The target is a bacterial addiction module toxin of the HicA family.

Target sequence: MTAKELRHILKAKGCVEVRQNGSHLMVRCGNCPTVIPVHAGEDIGPGLLRKIERQLEPCLGKGWLK

Starting minibinder sequence: SREELKKLVRERIAVYERIIANEGKLSKENEKALYASMNRLYELLSDEAGDRLGAAENVWFYKLMGGKPAEEKIKAAKEIIAVLREQLQ

The predicted pose of the binder on its target:
């Protein structure tokens, strides 16, 4: 999954892109924050994607990435 | 592997030590270093360790982006180092 694909999913779920610093994008879904790596065409690794999923579960629900 | 995890952890500690030495400011070089290992590091961490590190890094990143005083950014970076050192035990 690319950063572009993940950003699209999060926007569709009502999350807000707060600010970007270099290759780090802060996103907030309600009160749940996360930081997403953003580089054109680069995949988000499975471990990092799992961390992002877990950080947002309190606000987006279990399995929201599916 | 365990050895690869410890190597990445030590490298990440060194980056945060440089950030502390630079009054909590994030140079372009240090930002790139944090990004370059991010996928692999979080792949190798356990879920619990990844959650702890991710939470600590989010706090620091909020302070950095919010333009907080150097003291607050340094304190947050020191907390990240403490969490990272747990992986070297």
């Amino acid at each position: 999954m690319t950063a572009k694909e993940l950003r699209h999913i999060l926007k569709a779920k009502g999350c807000v892109e707060v600010r970007q610093n270099g290759s780090h994008l802060m996103v907030r879904c309600g009160n749940c924050p996360t930081v997403i790596p953003v580089h054109a065409g680069e995949d988000i690794g499975p471990g990092l994607l799992r961390k992002i999923e877990r950080q947002l579960e309190p606000c987006l629900g279990k399995g929201w990435l599916k | 592997s365990r050895e690869e995890l410890k190597k990445l952890v030590r490298e990440r500690i060194a980056v945060y030590e440089r950030i502390i030495a630079n009054e909590g400011k994030l140079s372009k070089e240090n930002e790139k270093a944090l990004y370059a290992s991010m996928n692999r590091l979080y792949e190798l961490l356990s879920d619990e360790a990844g959650d702890r590190l991710g939470a600590a890094e989010n706090v620091w990143f909020y302070k950095l982006m919010g333009g907080k005083p150097a003291e607050e950014k340094i304190k947050a970076a020191k907390e990240i180092i403490a969490v990272l050192r747990e992986q070297l035990q």

Every structure and effect on binding described here is a computer prediction, plausible perhaps, but not measured.

## Candidate 1

What happens when the binder changes glutamate 31 to lysine and tyrosine 62 to arginine? Glu31 touches target Gly22 and hydrogen-bonds to Ser23 and His24, while Tyr62 rests on target Met26.

Result: The pair is predicted to impair binding, so the starting design remains the current lead. The variant cannot be placed reliably on the target, leaving its contacts unknown. Added positive charge may be unwelcome.

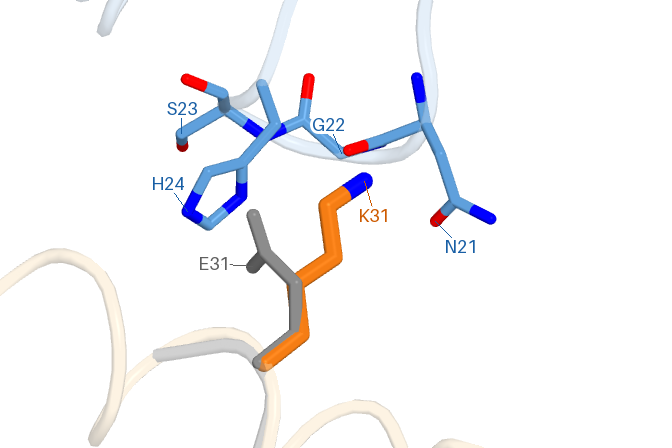
Glutamate 31 to lysine, overlaid on the starting pose near target Ser23 and His24, with the old side chain gray, the new one orange and target residues blue. Throughout, dashed lines are the polar contacts of just the one model drawn; a bond that most other predictions lack is treated as absent in the text.

## Candidate 2

Binder Gly54, in helix 3, only grazes target Lys51 and Gln55. What does glycine 54 to tryptophan do?

Result: It is predicted to boost binding and is kept. The ring lies against target Val35, Leu48, Lys51 and Ile52 and hydrogen-bonds to Gln55. Covering this largely nonpolar patch probably helps, at least in this sequence.

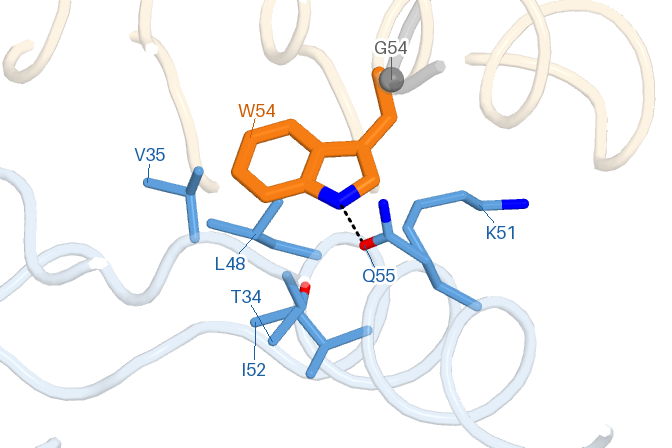
Glycine 54 to tryptophan, with target Val35, Leu48, Lys51, Ile52 and Gln55.

## Candidate 3

How does tyrosine 35 to valine fare? This helix 2 tyrosine hydrogen-bonds to target Ser23 and His24 and touches Pro37 and His39.

Result: Predicted binding is about the same, and Tyr35 stays. Valine reaches only target His39, but a new hydrogen bond from binder Tyr62 to the target's Thr34 backbone may compensate.

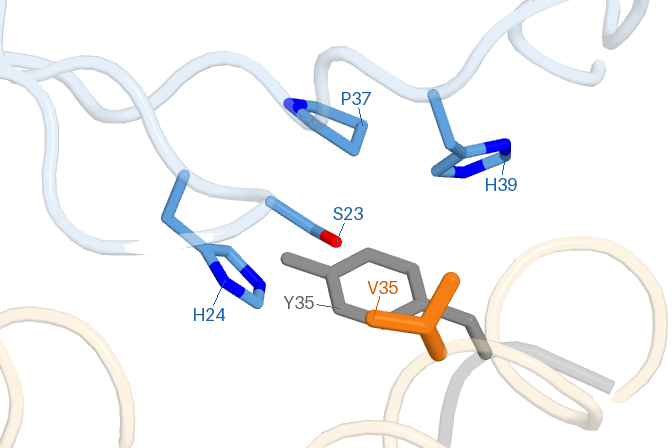
Tyrosine 35 to valine, with target Ser23, His24, Pro37 and His39.

## Candidate 4

What about glutamate 31 to aspartate with tyrosine 62 to glutamate? In the current lead, Glu31 bonds to the target's Ser23 backbone, and Tyr62 touches target Met26, Pro33 and Val35.

Result: Together they are predicted to improve binding, and both carry forward. Asp31 keeps the backbone bond, nestles against target Gly22 and Ser23, and adds hydrogen bonds to Ser23 and His24. Glu62 touches only Met26. The shorter acid may fit this target loop better, though either mutation could be responsible.

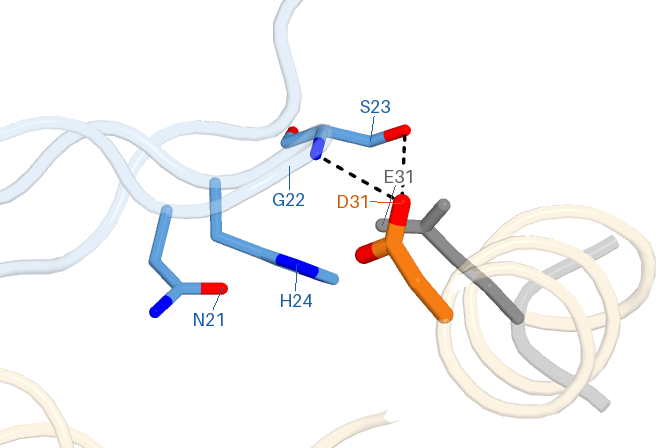
Glutamate 31 to aspartate, with target Gly22, Ser23 and His24.

## Candidate 5

Binder Trp54 covers the target patch around Leu48, and binder Phe61 leans on target His24 and Val35. What follows from tryptophan 54 to glutamate plus phenylalanine 61 to glutamine?

Result: This candidate is predicted to diminish binding sharply and is dropped. Glu54 touches target Lys51 and bonds to the Ile52 backbone, while Gln61 keeps phenylalanine's partners. Trading both rings for polar groups probably leaves nonpolar surface poorly covered.

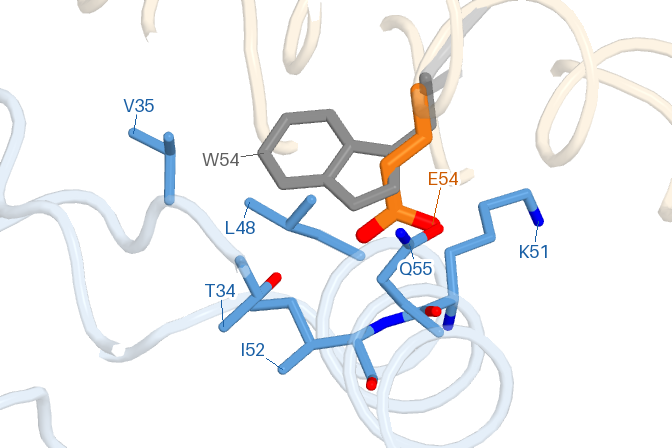
Tryptophan 54 to glutamate, with target Val35, Leu48, Lys51 and Ile52.

## Candidate 6

What is the effect of asparagine 39 to tryptophan? From helix 2, Asn39 hydrogen-bonds to the target backbone at Asp43 and Gly45.

Result: Tryptophan is predicted to impair binding severely, so Asn39 stays. The ring touches target Pro37, Ile44, Gly45 and Leu48, but the backbone bonds disappear. Broader contact apparently cannot replace a well-placed amide.

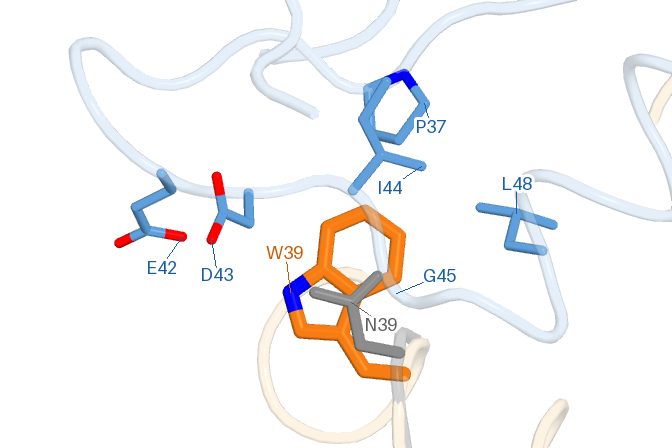
Asparagine 39 to tryptophan, with target Pro37, Asp43, Gly45 and Leu48.

## Candidate 7

Binder Asp47, in helix 3, forms salt bridges with target Arg50, Lys51 and Arg54. How does aspartate 47 to glutamine compare?

Result: The mutation is predicted to diminish binding and is discarded. Glutamine merely rests against Arg54, suggesting that this basic cluster favors a negative partner.

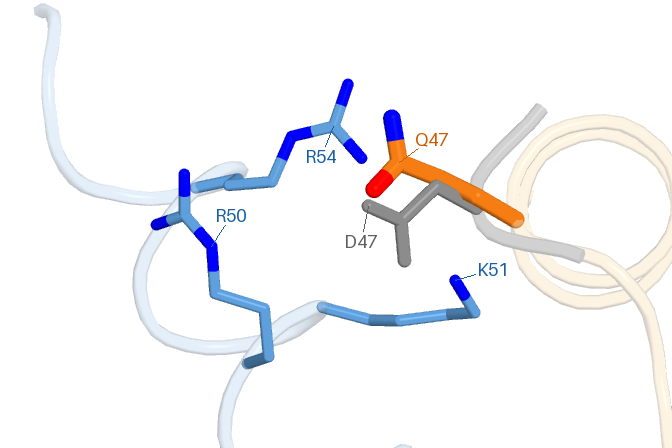
Aspartate 47 to glutamine, with target Arg50, Lys51 and Arg54.

## Candidate 8

What if leucine 26 to tyrosine accompanies phenylalanine 61 to glutamine? Leu26, in a binder loop, brushes target Asn21, while Phe61 meets target His24 and Val35.

Result: The current lead stands, as the pair is predicted to impair binding. Tyr26 contacts target Asn21 and Gly22, and Gln61 retains the old partners, but binder Asp31 loses its snug fit against Gly22 and Ser23. Crowding there or loss of the phenyl ring could be the cause.

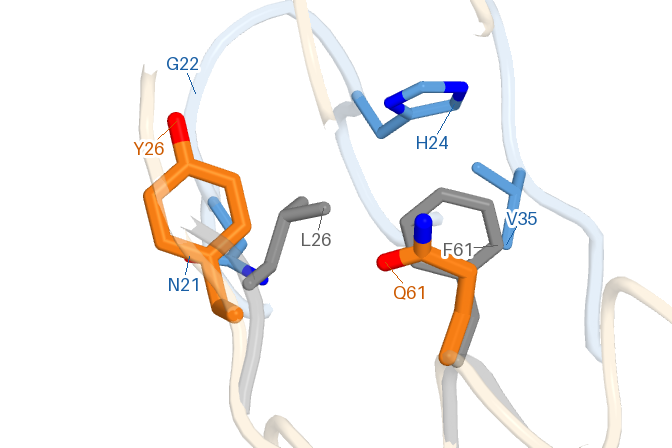
Phenylalanine 61 to glutamine and leucine 26 to tyrosine, with target Asn21, Gly22, His24 and Val35.

## Candidate 9

Binder Asp31 hydrogen-bonds to target Ser23 and His24, whereas Ser46, in a binder loop, scarcely reaches target Lys51. What do aspartate 31 to serine and serine 46 to glutamate do?

Result: They are predicted to diminish binding, and neither is kept. Ser31 only skims Ser23, and Glu46 finds no steady partner. The lost aspartate bonds are the likelier explanation.

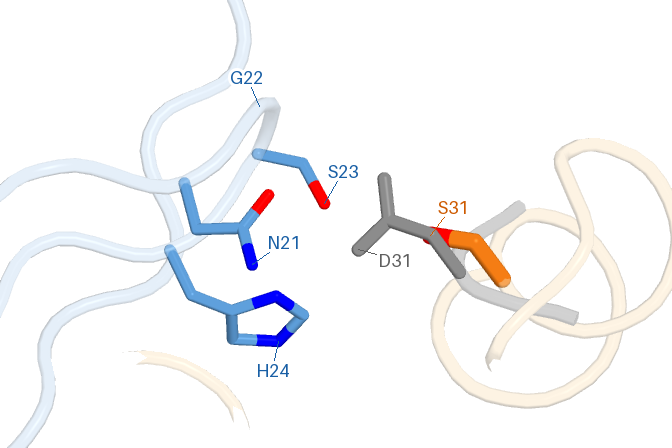
Aspartate 31 to serine, with target Gly22, Ser23 and His24.

## Candidate 10

What happens on returning tryptophan 54 to glycine? The ring still contacts target Val35, Leu48, Lys51, Ile52 and Gln55.

Result: The reversal is predicted to boost binding and gives the new current lead. The Gly54 backbone bonds to Gln55, binder Asn58 bonds to the target's Pro33 backbone, and binder Glu62 gains a salt bridge with target Arg28. Tryptophan is favored alongside Glu31 and Tyr62, but with Asp31 and Glu62 present, removing its bulk may let helix 3 settle into these polar contacts.

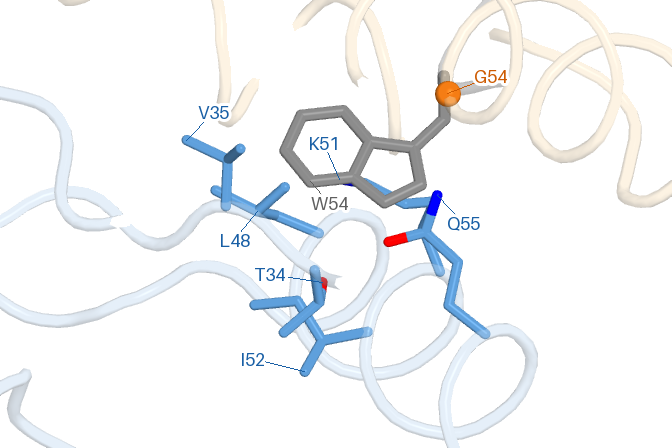
Tryptophan 54 to glycine, with target Val35, Leu48, Lys51 and Gln55.

## Candidate 11

Does glutamate 43 to histidine matter? This helix 2 glutamate makes only glancing contact with target Gly47.

Result: Binding is predicted to stay roughly level, and the current lead holds. Histidine just brushes target Pro46 and Gly47, presumably too lightly to count.

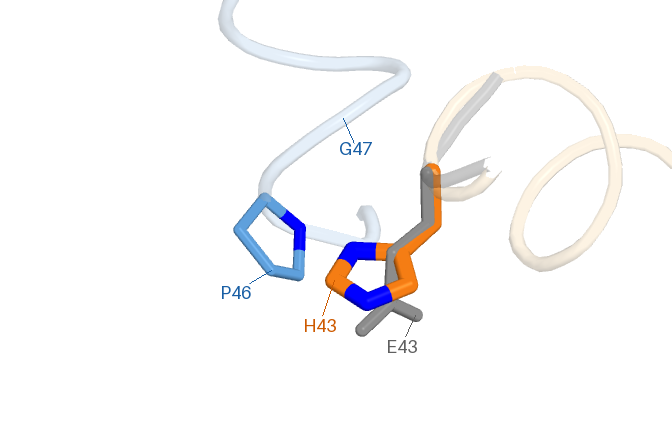
Glutamate 43 to histidine, with target Pro46 and Gly47.

## Candidate 12

Binder Tyr42, in helix 2, lies against target Leu48 and Lys51. How does tyrosine 42 to arginine fare?

Result: It is predicted to impair binding greatly and is dropped. Arg42 touches target Gly47 and Lys51 but leaves Leu48, and binder Asn39 shifts its bonds to the backbone of Gly47 and Leu48. Positive charge beside Lys51 and the missing ring may both unsettle the helix.

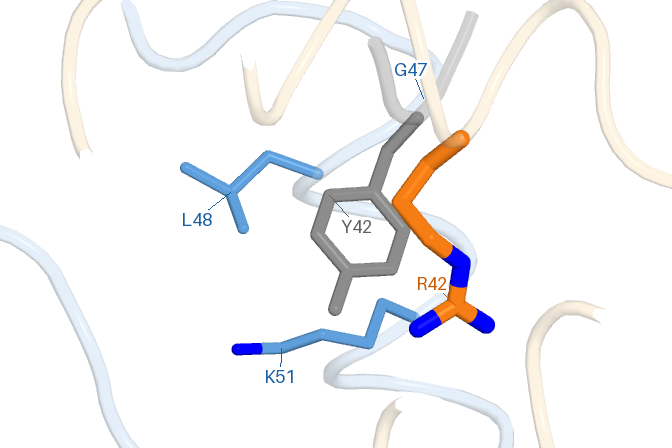
Tyrosine 42 to arginine, with target Gly47, Leu48 and Lys51.

## Candidate 13

What comes of leucine 34 to tyrosine with alanine 55 to serine? Leu34 in helix 2 grazes target His24, and Ala55 in helix 3 grazes target Gln55.

Result: The combination is predicted to diminish binding steeply and is set aside. Tyr34 presses on His24, while Ser55 remains marginal. Binder Met65 loses contact with His24, and binder Asn39 loses its bond to target Asp43, so the larger ring may be displacing neighbors.

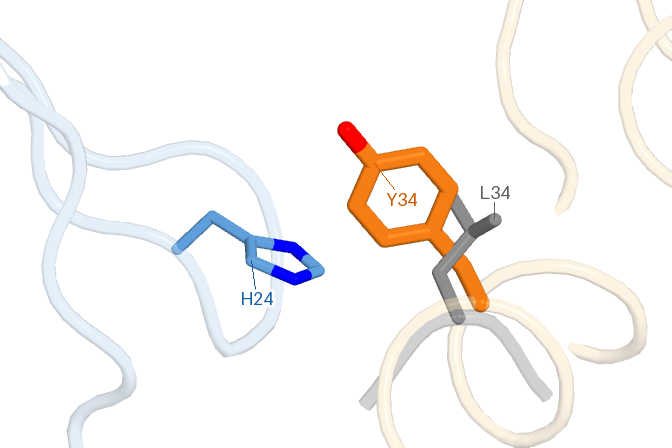
Leucine 34 to tyrosine, with target His24.

## Candidate 14

Binder Glu43 hardly meets target Gly47, and Gly50 in binder helix 3 hardly meets target Lys51. What about glutamate 43 to asparagine plus glycine 50 to serine?

Result: Both join the current lead, since the pair is predicted to improve binding. Asn43 rests on target Pro46 and hydrogen-bonds to the Gly47 backbone, and binder Tyr42 also reaches Gly47. Ser50 adds no firm contact, though replacing glycine may steady the helix. Their contributions cannot be separated.

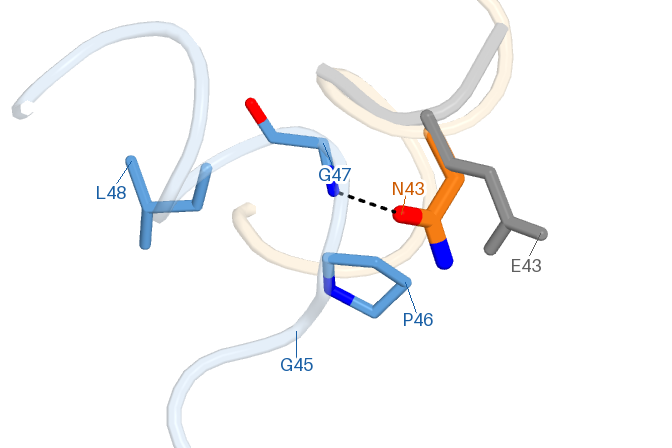
Glutamate 43 to asparagine, with target Pro46 and Gly47.

## Candidate 15

How do asparagine 39 to aspartate and aspartate 51 to threonine perform? Asn39 bonds to the target backbone at Asp43 and Gly45, while Asp51 in helix 3 pairs with target Arg54.

Result: They are predicted to impair binding heavily and are discarded. Thr51 loses the salt bridge, Asp39 bonds instead to the backbone of target Gly47 and Leu48, and binder Asn43 loses its hold. Aspartate lacks asparagine's hydrogen bond donor, which may explain the rearrangement.

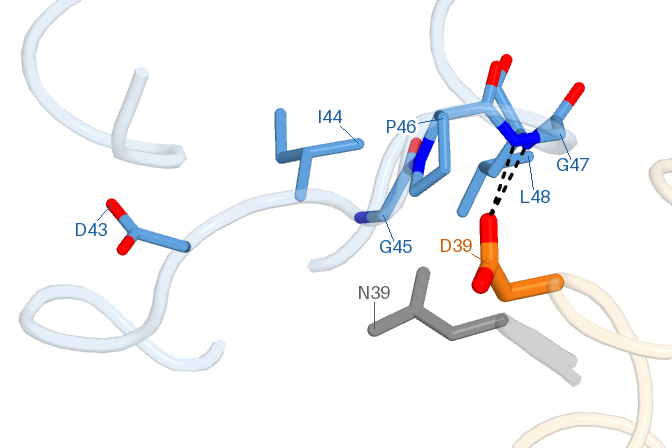
Asparagine 39 to aspartate, with target Asp43 through Leu48.

## Candidate 16

Binder Met38, in helix 2, spans target His24 and Leu48. What does methionine 38 to isoleucine do?

Result: Little change in binding is predicted, and Met38 remains. Isoleucine touches only Leu48, which suggests that this nonpolar contact is enough here.

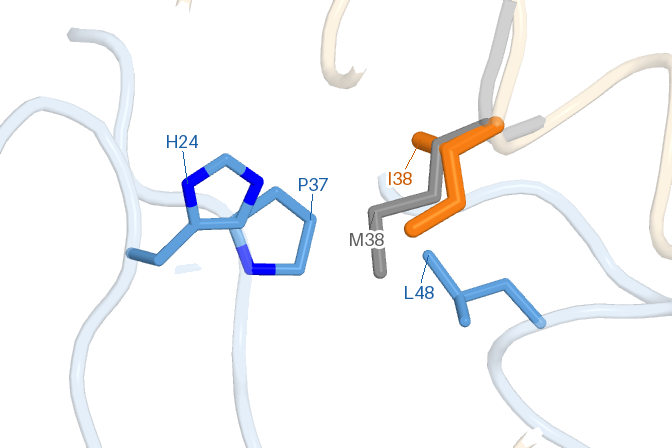
Methionine 38 to isoleucine, with target His24, Pro37 and Leu48.

## Candidate 17

What if aspartate 31 to glutamate comes with tyrosine 42 to alanine? Asp31 bonds to target Ser23 and His24, and Tyr42 covers target Gly47, Leu48 and Lys51.

Result: This pair is predicted to diminish binding greatly, so the current lead stays. Glu31 still bonds to the Ser23 backbone and His24, but Ala42 cannot reach Lys51. Losing the ring is a plausible cause, given the outcome with Arg42, though Glu31 may contribute.

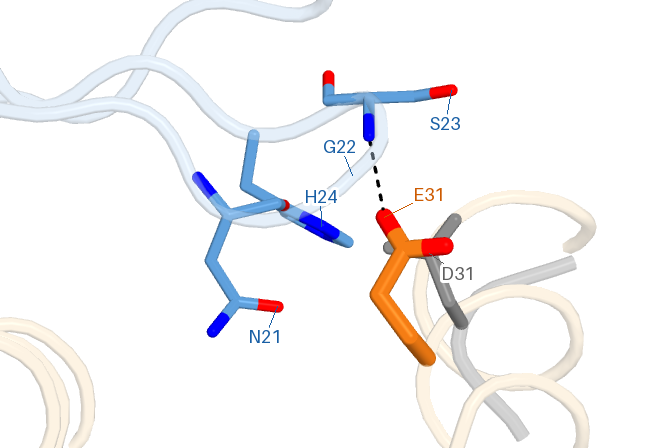
Aspartate 31 to glutamate, with target Asn21 through His24.

## Candidate 18

The binder's loop residue Leu26 now skims target Asn21 and His24. How does leucine 26 to methionine compare?

Result: Predicted binding is essentially unchanged, and leucine is retained. Methionine meets the same residues just as faintly, as might be expected at the interface's edge.

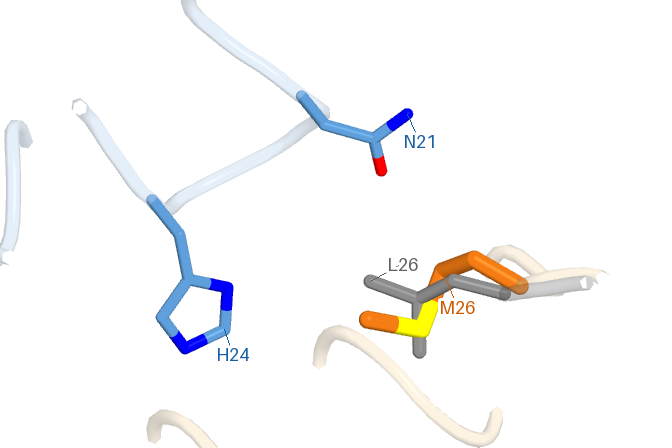
Leucine 26 to methionine, with target Asn21 and His24.

## Candidate 19

What follows from tyrosine 35 to tryptophan and methionine 65 to tryptophan? Tyr35 touches target Ser23, Pro37 and His39 and bonds to Glu42. Met65, in helix 3, contacts target Arg19, Asn21, His24 and Met26.

Result: The mutations are predicted to impair binding severely, and neither is kept. Trp35 gains target His24 and Ile36 but loses His39 and Glu42, while Trp65 adds target Leu25 and Val35. Binder Met38 and Leu64 each lose contact nearby, hinting at overcrowding.

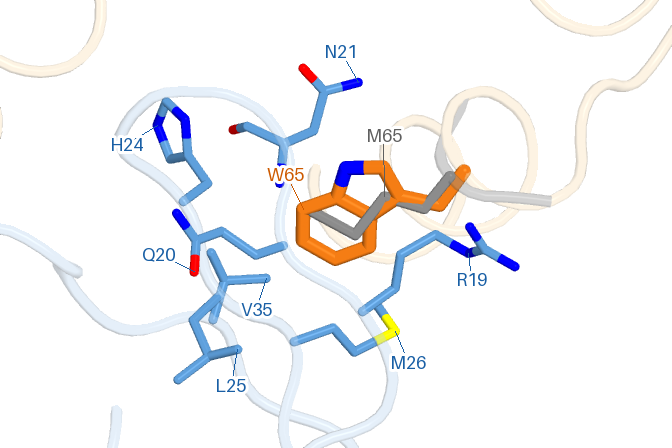
Methionine 65 to tryptophan, with target Arg19, His24, Met26 and Val35.

## Which design comes out on top?

Candidate 14 is the overall best and is predicted to bind far better than the start. It carries glutamate 31 to aspartate, glutamate 43 to asparagine, glycine 50 to serine and tyrosine 62 to glutamate.

Final sequence: SREELKKLVRERIAVYERIIANEGKLSKENDKALYASMNRLYNLLSDEASDRLGAAENVWFEKLMGGKPAEEKIKAAKEIIAVLREQLQ

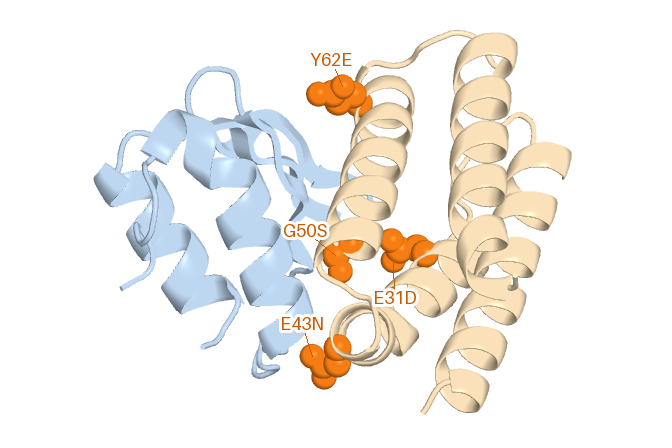
The final complex, with the target pale blue, the binder pale orange and side chains that differ from the start as orange spheres.

## What does this target want from a binder?

The predictions favor short polar side chains on helix 2 that meet the target's backbone: Asp31 at target Ser23, Asn39 at target Asp43 and Gly45, and Asn43 at target Gly47. On helix 3 they favor acids facing arginines, with Asp47 and Asp51 at the target's Arg50 and Arg54 cluster and Glu62 at target Arg28.

Nonpolar contact comes from binder Tyr42 and Met38 around target Leu48, and binder Phe61 and Met65 around target His24. A ring appears valuable at 42 and probably at 61. The binder tolerates valine at 35, isoleucine at 38 and methionine at 26. Position 54 depends on context, with glycine preferred over tryptophan once Asp31 and Glu62 are present.

The predictions argue against neutralizing Asp47, replacing Asn39 or placing arginine at 42. On the weaker evidence of paired mutations, they also discourage positive charges at binder positions 31 and 62, and larger rings crowded around target His24.